Changing an antibody Fv against Carboxydothermus glutaredoxin

The target is a glutaredoxin from Carboxydothermus, one of a family of small redox proteins.

Target sequence: MAKIELFSTPTCPYCRLVRNFLQEKGLNFTDYDITKDLDAFERMFKTTGYTTVPTLIINDKEVIIGLDEERILKAVNES

The binder is an antibody Fv, starting as: VH: QVQLKQSGAELVRPGASVKLSCKASGYGSDLDAINWLKKRPGQGLEWIARIFPFPNLIYYNENFKDKATLTAEKSSSNVYMQLSSLTSEDSAVYFCARTQFFSGGKPISGIDVWGTGTTVTVSS VL: DIVMTQSQKFMSTSGGDRVSITCKTSQNIGDRVAWFQQKPGQSPKLLIYSASNRYTGVSDRFTGSGSGTEFIFTISYAQSEDLADYFCHQNSGVNSTFGAGTKLELK

Modelled complex:
Amino acid sequence: MAKIELFSTPTCPYCRLVRNFLQEKGLNFTDYDITKDLDAFERMFKTTGYTTVPTLIINDKEVIIGLDEERILKAVNES
Amino acid sequence: QVQLKQSGAELVRPGASVKLSCKASGYGSDLDAINWLKKRPGQGLEWIARIFPFPNLIYYNENFKDKATLTAEKSSSNVYMQLSSLTSEDSAVYFCARTQFFSGGKPISGIDVWGTGTTVTVSS
Amino acid sequence: DIVMTQSQKFMSTSGGDRVSITCKTSQNIGDRVAWFQQKPGQSPKLLIYSASNRYTGVSDRFTGSGSGTEFIFTISYAQSEDLADYFCHQNSGVNSTFGAGTKLELK
């Protein structure tokens, strides 16, 4: 099973699209609200160098910015 | 549009401290970061530190950790940098600059908006 | 720290010519390079982000290319208003580093 971490905010439209995609594919994920989980904010920034949401980290190595369905599925399937 | 206004020029004595300010105005995100940078004539820019005021996260360049201290006053949208134990090597123009937070799902990073700069002159 | 090297400290233009500035990095940083312009007495301005994307309002005379460890900034038709310092910048992690800069001057 792939480890999927989503870094997001509650009001971000693209974050909602990513959540919907993951849910529609039946993929389990941890959704970090970086406006409330400051350790998650720090980890996202230290790991990726980005200050952008939505950001996915898959299996602690694949960083995906935004709704990139093909890359997400490829990373999940190659785990 | 975001603008960064910096405090005025400083003439200071060796061994003293100085506190520089950077005020953000206009549209921005609470999750934007403010960087501080040093520019000396004939030399490249040096990154000193970055503060995310809302989560109160501060990252220092190791070369400046004993020189610079960043603070933020969120209510006034001010960020401050204090430089301590000043020497002639600290004479420079100091910039604040924003790293924008994006919620548009694009792989964008880096500094986009710069302040006007503050000249610090350490007397001999 | 990731070292950003601009081997050319000075470049000259007569106007109307193509100017290219190279920035090499000490490690692979993907496309996480930006290019800034600084005119005398002014603040730096962002021209190119993510190696090749022009920032809003930037003339299409300015282009960026490259990836990994080598990046090129090009002015396709240099004008007197382009006389400035040009810096590359990496933002691939917590620490930011800059090239030493290249000054574009009149011949």

The site takes in the target's loops around Cys12, Ile34 and Gly49 to Pro54, the helical face carrying Phe41 and Phe45, and Ile65 on a strand. Numbering runs sequentially along each chain, with no antibody scheme applied. Everything said here about structures and binding is computed, not measured. Each candidate is compared with the parent sequence, meaning the best design up to that point.

Candidate 1. Heavy G105D and K106E go into CDR-H3. Gly105 forms a backbone hydrogen bond with target Val53, while Lys106 only grazes target Thr52 and Ile65. The pair is predicted to make no real difference to binding, so the parent stays. Asp105 gives up the bond and rests against target Tyr14, Glu106 finds no steady partner, and heavy Phe102 leaves target Thr52. The gain and losses may roughly cancel.

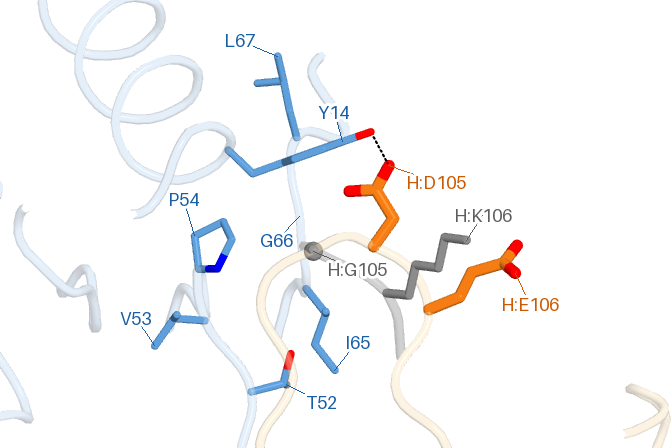
Heavy G105D and K106E near target Tyr14, Thr52, Val53 and Ile65, with old side chains gray, new ones orange and target residues blue. In every panel, a dashed line is a polar contact in that particular model; the discussion ignores those that don't recur across predictions.

Candidate 2. Heavy S103E replaces a CDR-H3 serine lying against target Cys12. Predicted recognition of the target is poorer, and the change is dropped. Glu103 still touches Cys12, but heavy Gln100 and Phe102 lose their backbone hydrogen bonds to target Thr51. This version of the loop seems to fit the longer side chain at its neighbors' expense.

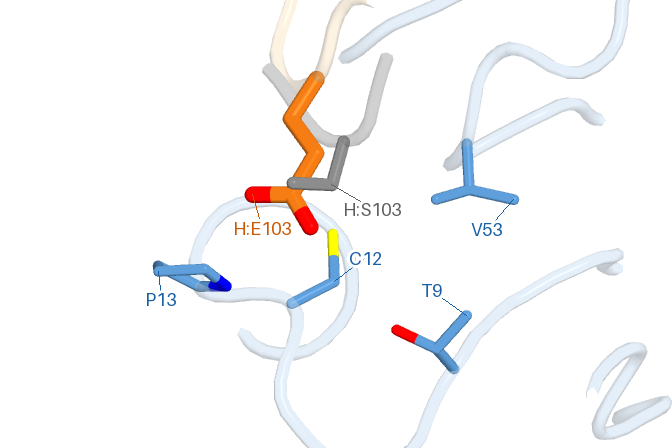
Heavy S103E beside target Thr9, Cys12, Pro13 and Val53.

Candidate 3. Heavy F102T comes with heavy G105P. Phe102 pairs its backbone with target Thr51 and Val53 and leans on Thr52, and Gly105 also bonds to Val53. The modeled complex suggests tighter binding, making this the new parent. Thr102 keeps the backbone pairing and adds a hydrogen bond to Thr52, while Pro105 trades the glycine's bond for contact with target Tyr14. Heavy Leu31, Phe101 and Ser103 gain contacts, though heavy Phe54 leaves target Thr35. A hydroxyl plausibly suits the neighboring threonine, and proline may stiffen the loop, but their contributions cannot be separated.

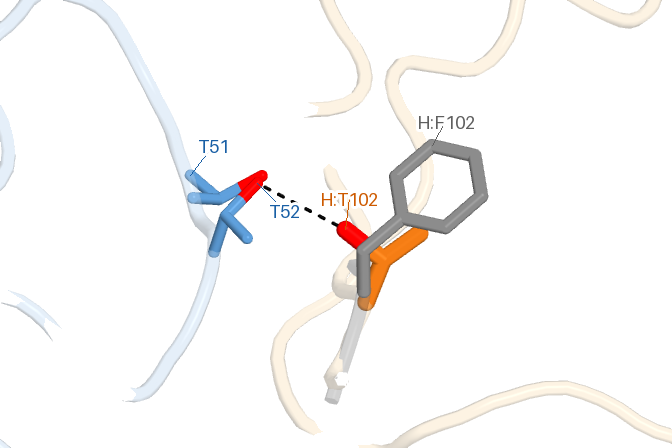
Heavy F102T next to target Thr51 and Thr52.

Candidate 4. Light R32Q alters a CDR-L1 arginine that hydrogen bonds to the backbone of target Thr48 and lies against Tyr50. Its computed binding is judged about equivalent, and the parent is kept. Gln32 makes both contacts, although heavy Ser103 slips off target Cys12. A long hydrogen bond donor appears to be enough here, even without a positive charge.

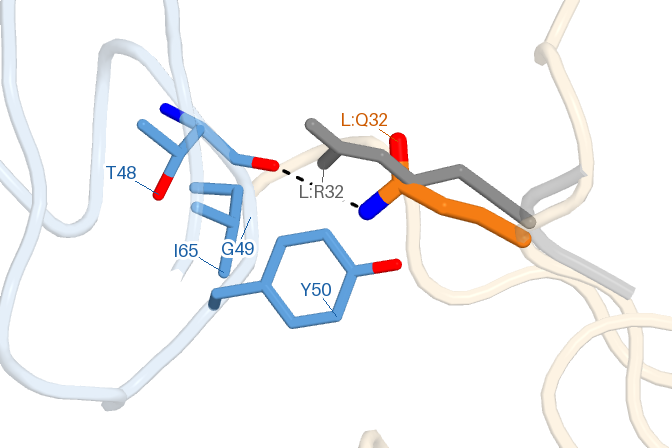
Light R32Q with target Thr48, Gly49, Tyr50 and Ile65.

Candidate 5. Heavy S103E is now made in the loop carrying Thr102 and Pro105, where Ser103 touches target Cys12 and Val53. With this change the binder is expected to bind better, and it becomes the parent. Glu103 keeps both contacts and hydrogen bonds to target Thr9, with no loss at Thr51. The same change hurt in candidate 2, so the altered loop probably positions the carboxylate to reach the threonine without disturbing the backbone pairing.

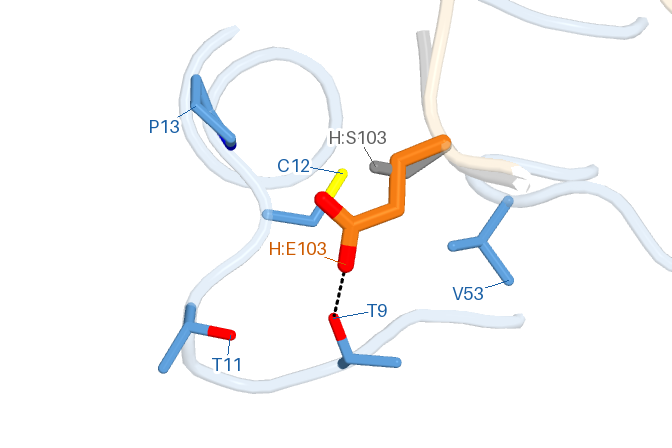
Heavy S103E among target Thr9, Thr11, Cys12, Pro13 and Val53.

Candidate 6. Heavy Y59F removes the hydroxyl from a CDR-H2 ring resting on target Phe45 and Lys46. Given this change, the binder is predicted to bind about as well, so Tyr59 stays. Phe59 covers the same residues, suggesting that the ring does most of the work in this parent.

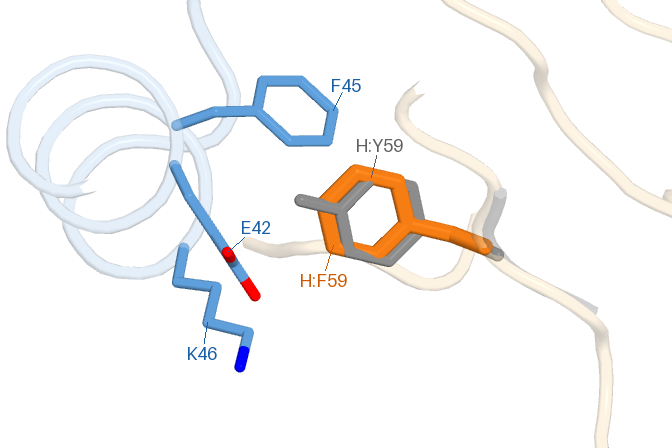
Heavy Y59F facing target Glu42, Phe45 and Lys46.

Candidate 7. Heavy T102G is combined with light R32H. Thr102 hydrogen bonds to target Thr52 alongside its backbone pairing, and Arg32 here bonds to both target Tyr50 and the Thr48 backbone. Together the changes make predicted binding worse, and neither is kept. Gly102 retains only the backbone pairing, His32 holds Tyr50 but misses Thr48, and heavy Phe101 loses target Thr9. Both shorter residues give up a hydrogen bond, so either could be responsible.

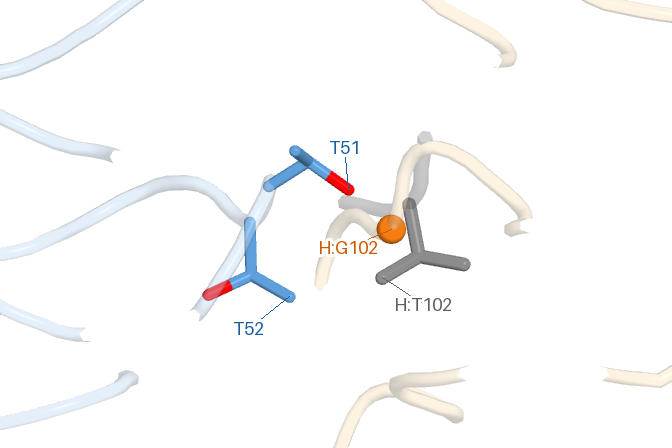
Heavy T102G opposite target Thr51 and Thr52.

Candidate 8. Heavy T102D on its own replaces the threonine bonded to target Thr52. Modeled recognition is poorer, so Thr102 remains. Asp102 preserves the backbone pairing and touches Thr52 without bonding to it. The likely cost is a charge held at the interface with no hydrogen bond to Thr52 to compensate.

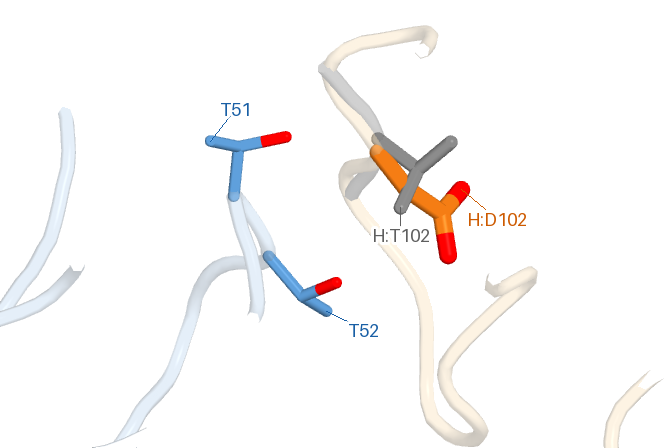
Heavy T102D alongside target Thr51 and Thr52.

Candidate 9. Light V94K changes a CDR-L3 valine nestled against target Phe45 and Lys46. The model suggests looser binding, and the parent stands. Lys94 makes no steady contact, and light Arg32 loses its hydrogen bond to target Tyr50. A flexible positive side chain is probably a poor match for an aromatic ring and another lysine.

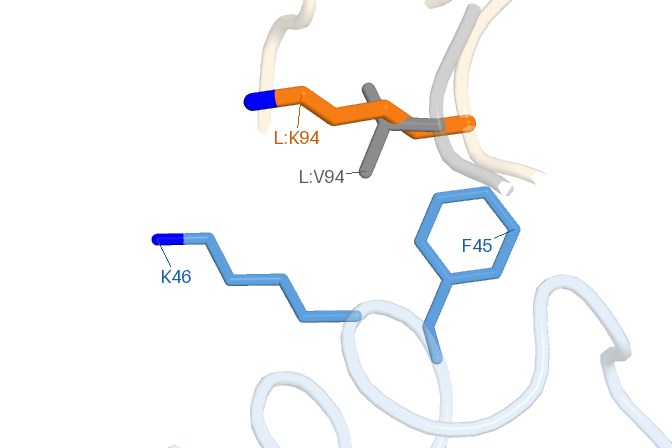
Light V94K near target Phe45 and Lys46.

Candidate 10. Heavy F52Y is paired with light D31N. Phe52, in CDR-H2, sits against target Phe41, Phe45 and Thr51, whereas Asp31, in CDR-L1, just brushes target Tyr50. Computed binding is judged far worse, and both changes are discarded. The new residues keep the old contacts, but heavy Phe101 and Glu103 lose target Thr9, and heavy Pro107 loses target Ile65. New contacts from heavy Phe54 and Thr102 evidently do not compensate. The added hydroxyl may shift how the binder sits, though this pair alone cannot show that.

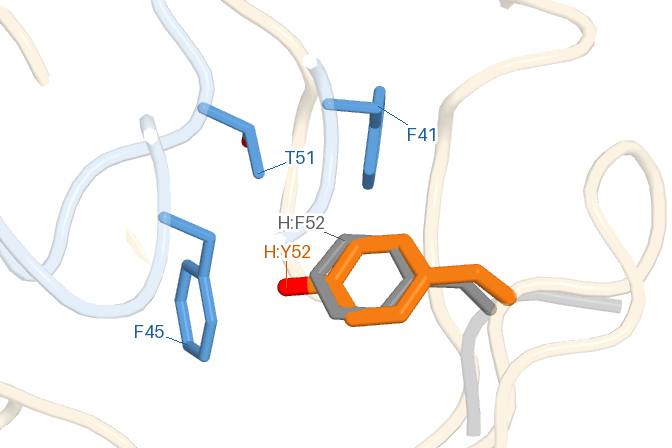
Heavy F52Y against target Phe41, Phe45 and Thr51.

Candidate 11. Heavy I108V trims a CDR-H3 residue that has only marginal contact with target Thr52. The binder is expected to bind about equally well, and the parent is unchanged. Val108 only skims target Tyr50 and Thr52, so the missing carbon probably contributed little.

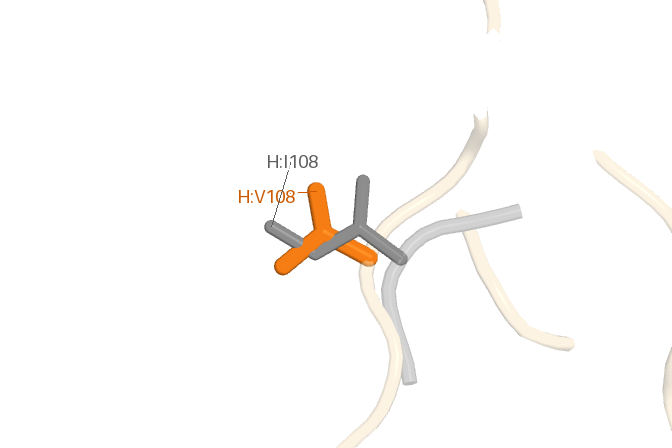
Heavy I108V, with no target residue close enough to be drawn.

Candidate 12. Heavy F52Y is made alone, at the ring contacting target Phe41, Phe45 and Thr51. The prediction is much weaker binding, so Phe52 stays. Tyr52 loses Phe45, heavy Leu31 loses Phe41, and heavy Phe101 and Glu103 again lose target Thr9, despite gains at heavy Thr102 and Ile108. This change is therefore sufficient for a drop like that in candidate 10. The largely hydrophobic patch seems unable to accept a hydroxyl without displacing CDR-H3.

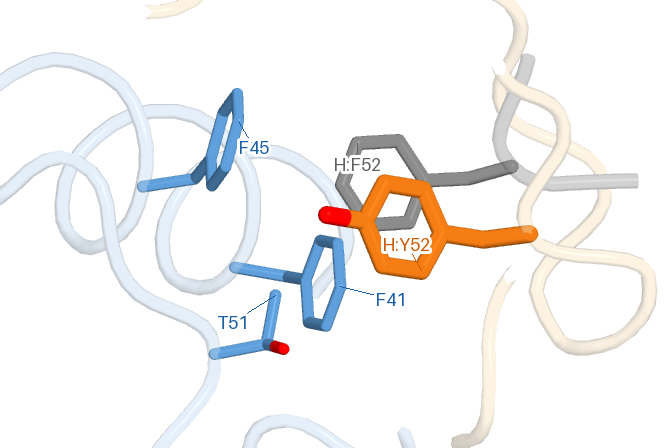
Heavy F52Y beside target Phe41, Phe45 and Thr51.

Candidate 13. Heavy I108V is combined with heavy S109N. Ile108 hardly reaches target Thr52, and Ser109 has no steady contact in this parent. The pair improves predicted binding and is carried forward. The Val108 backbone hydrogen bonds to Thr52, and Asn109 lies against target Tyr50. Light Asp31 bonds to Tyr50 in place of light Arg32, light Asn91 bonds to the target Gly49 backbone, and heavy Tyr59 reaches target Glu42. Since I108V alone made little difference, the gain likely comes from Asn109 or from the combination, perhaps by settling both chains around Tyr50.

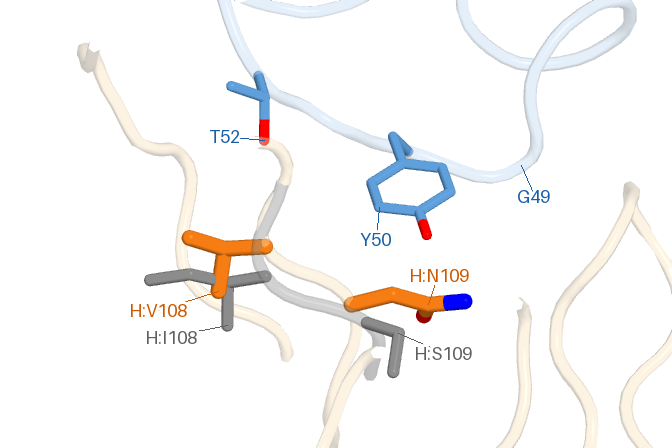
Heavy I108V and S109N with target Gly49, Tyr50 and Thr52.

Candidate 14. Heavy T102H goes in with light V94W. Thr102 hydrogen bonds to target Thr52, and Val94 now touches only target Lys46. Predicted recognition is poorer, and the parent is retained. His102 keeps the backbone pairing but merely rests on Thr52, while Trp94 contacts both target Phe45 and Lys46. The lost hydrogen bond echoes candidates 7 and 8, although the tryptophan's bulk could also be at fault.

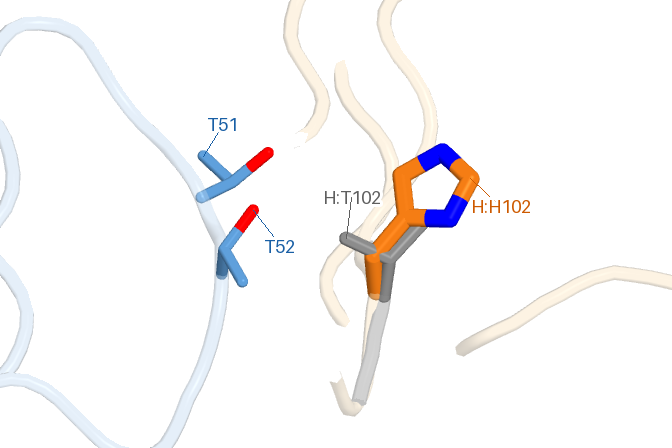
Heavy T102H by target Thr51 and Thr52.

Candidate 15. Heavy F101S removes a CDR-H3 ring set among target Thr9, Ile34, Thr51 and Val53. The modeled complex suggests far looser binding, and the change is rejected. Ser101 hydrogen bonds to Thr51, and heavy Pro107 picks up target Thr52. However, heavy Gln100 and Thr102 lose their backbone bonds to Thr51, and heavy Glu103 loses Thr9. The ring probably both fills a hollow and anchors the loop, which a small polar residue cannot do.

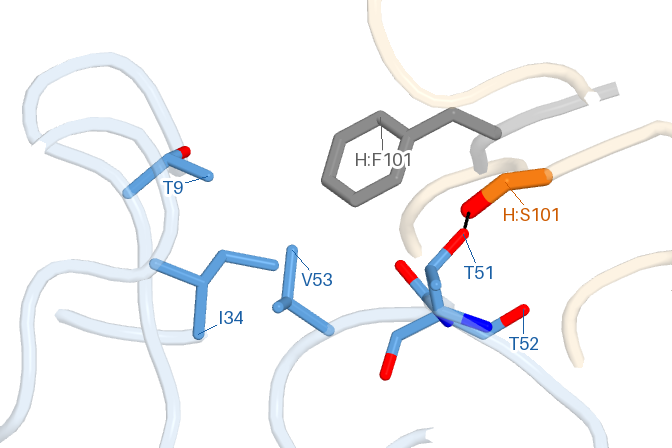
Heavy F101S amid target Thr9, Ile34, Thr51, Thr52 and Val53.

The best design overall is candidate 13, which carries heavy F102T, S103E, G105P, I108V and S109N with an unchanged light chain. It is predicted to bind far better than the start, and its interface is modeled with confidence.

Final sequence: VH: QVQLKQSGAELVRPGASVKLSCKASGYGSDLDAINWLKKRPGQGLEWIARIFPFPNLIYYNENFKDKATLTAEKSSSNVYMQLSSLTSEDSAVYFCARTQFTEGPKPVNGIDVWGTGTTVTVSS VL: DIVMTQSQKFMSTSGGDRVSITCKTSQNIGDRVAWFQQKPGQSPKLLIYSASNRYTGVSDRFTGSGSGTEFIFTISYAQSEDLADYFCHQNSGVNSTFGAGTKLELK

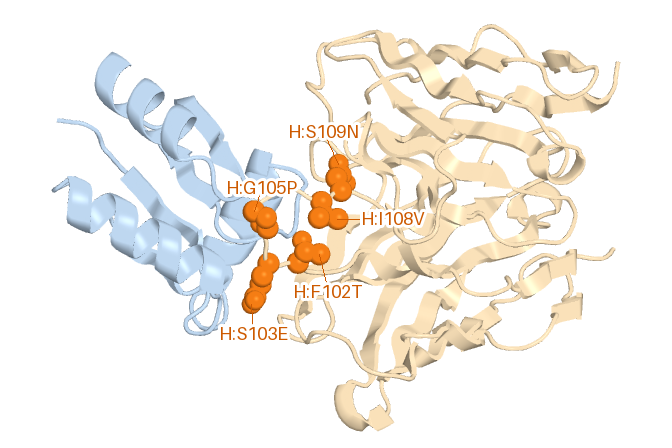
The whole final complex, with the target pale blue, the binder pale orange and side chains that differ from the start shown as orange spheres.

For this target, the predictions favor two phenylalanine anchors: heavy Phe52 against target Phe41 and Phe45, and heavy Phe101 among target Thr9, Ile34, Thr51 and Val53. They also favor CDR-H3 backbone pairing with target Thr51 and Val53, with a threonine at heavy 102 bonding to target Thr52. Glutamate at heavy 103 helps in the loop carrying Thr102 and Pro105, where it reaches target Thr9. Heavy Val108 with Asn109 suits the region around target Tyr50, and valine remains the choice at light 94. There is some latitude at heavy 59, which accepts either tyrosine or phenylalanine, and at light 32, which accepts arginine or glutamine. The models argue against aspartate at heavy 102 and lysine at light 94, and most strongly against adding a hydroxyl to heavy Phe52 or shrinking heavy Phe101 to serine.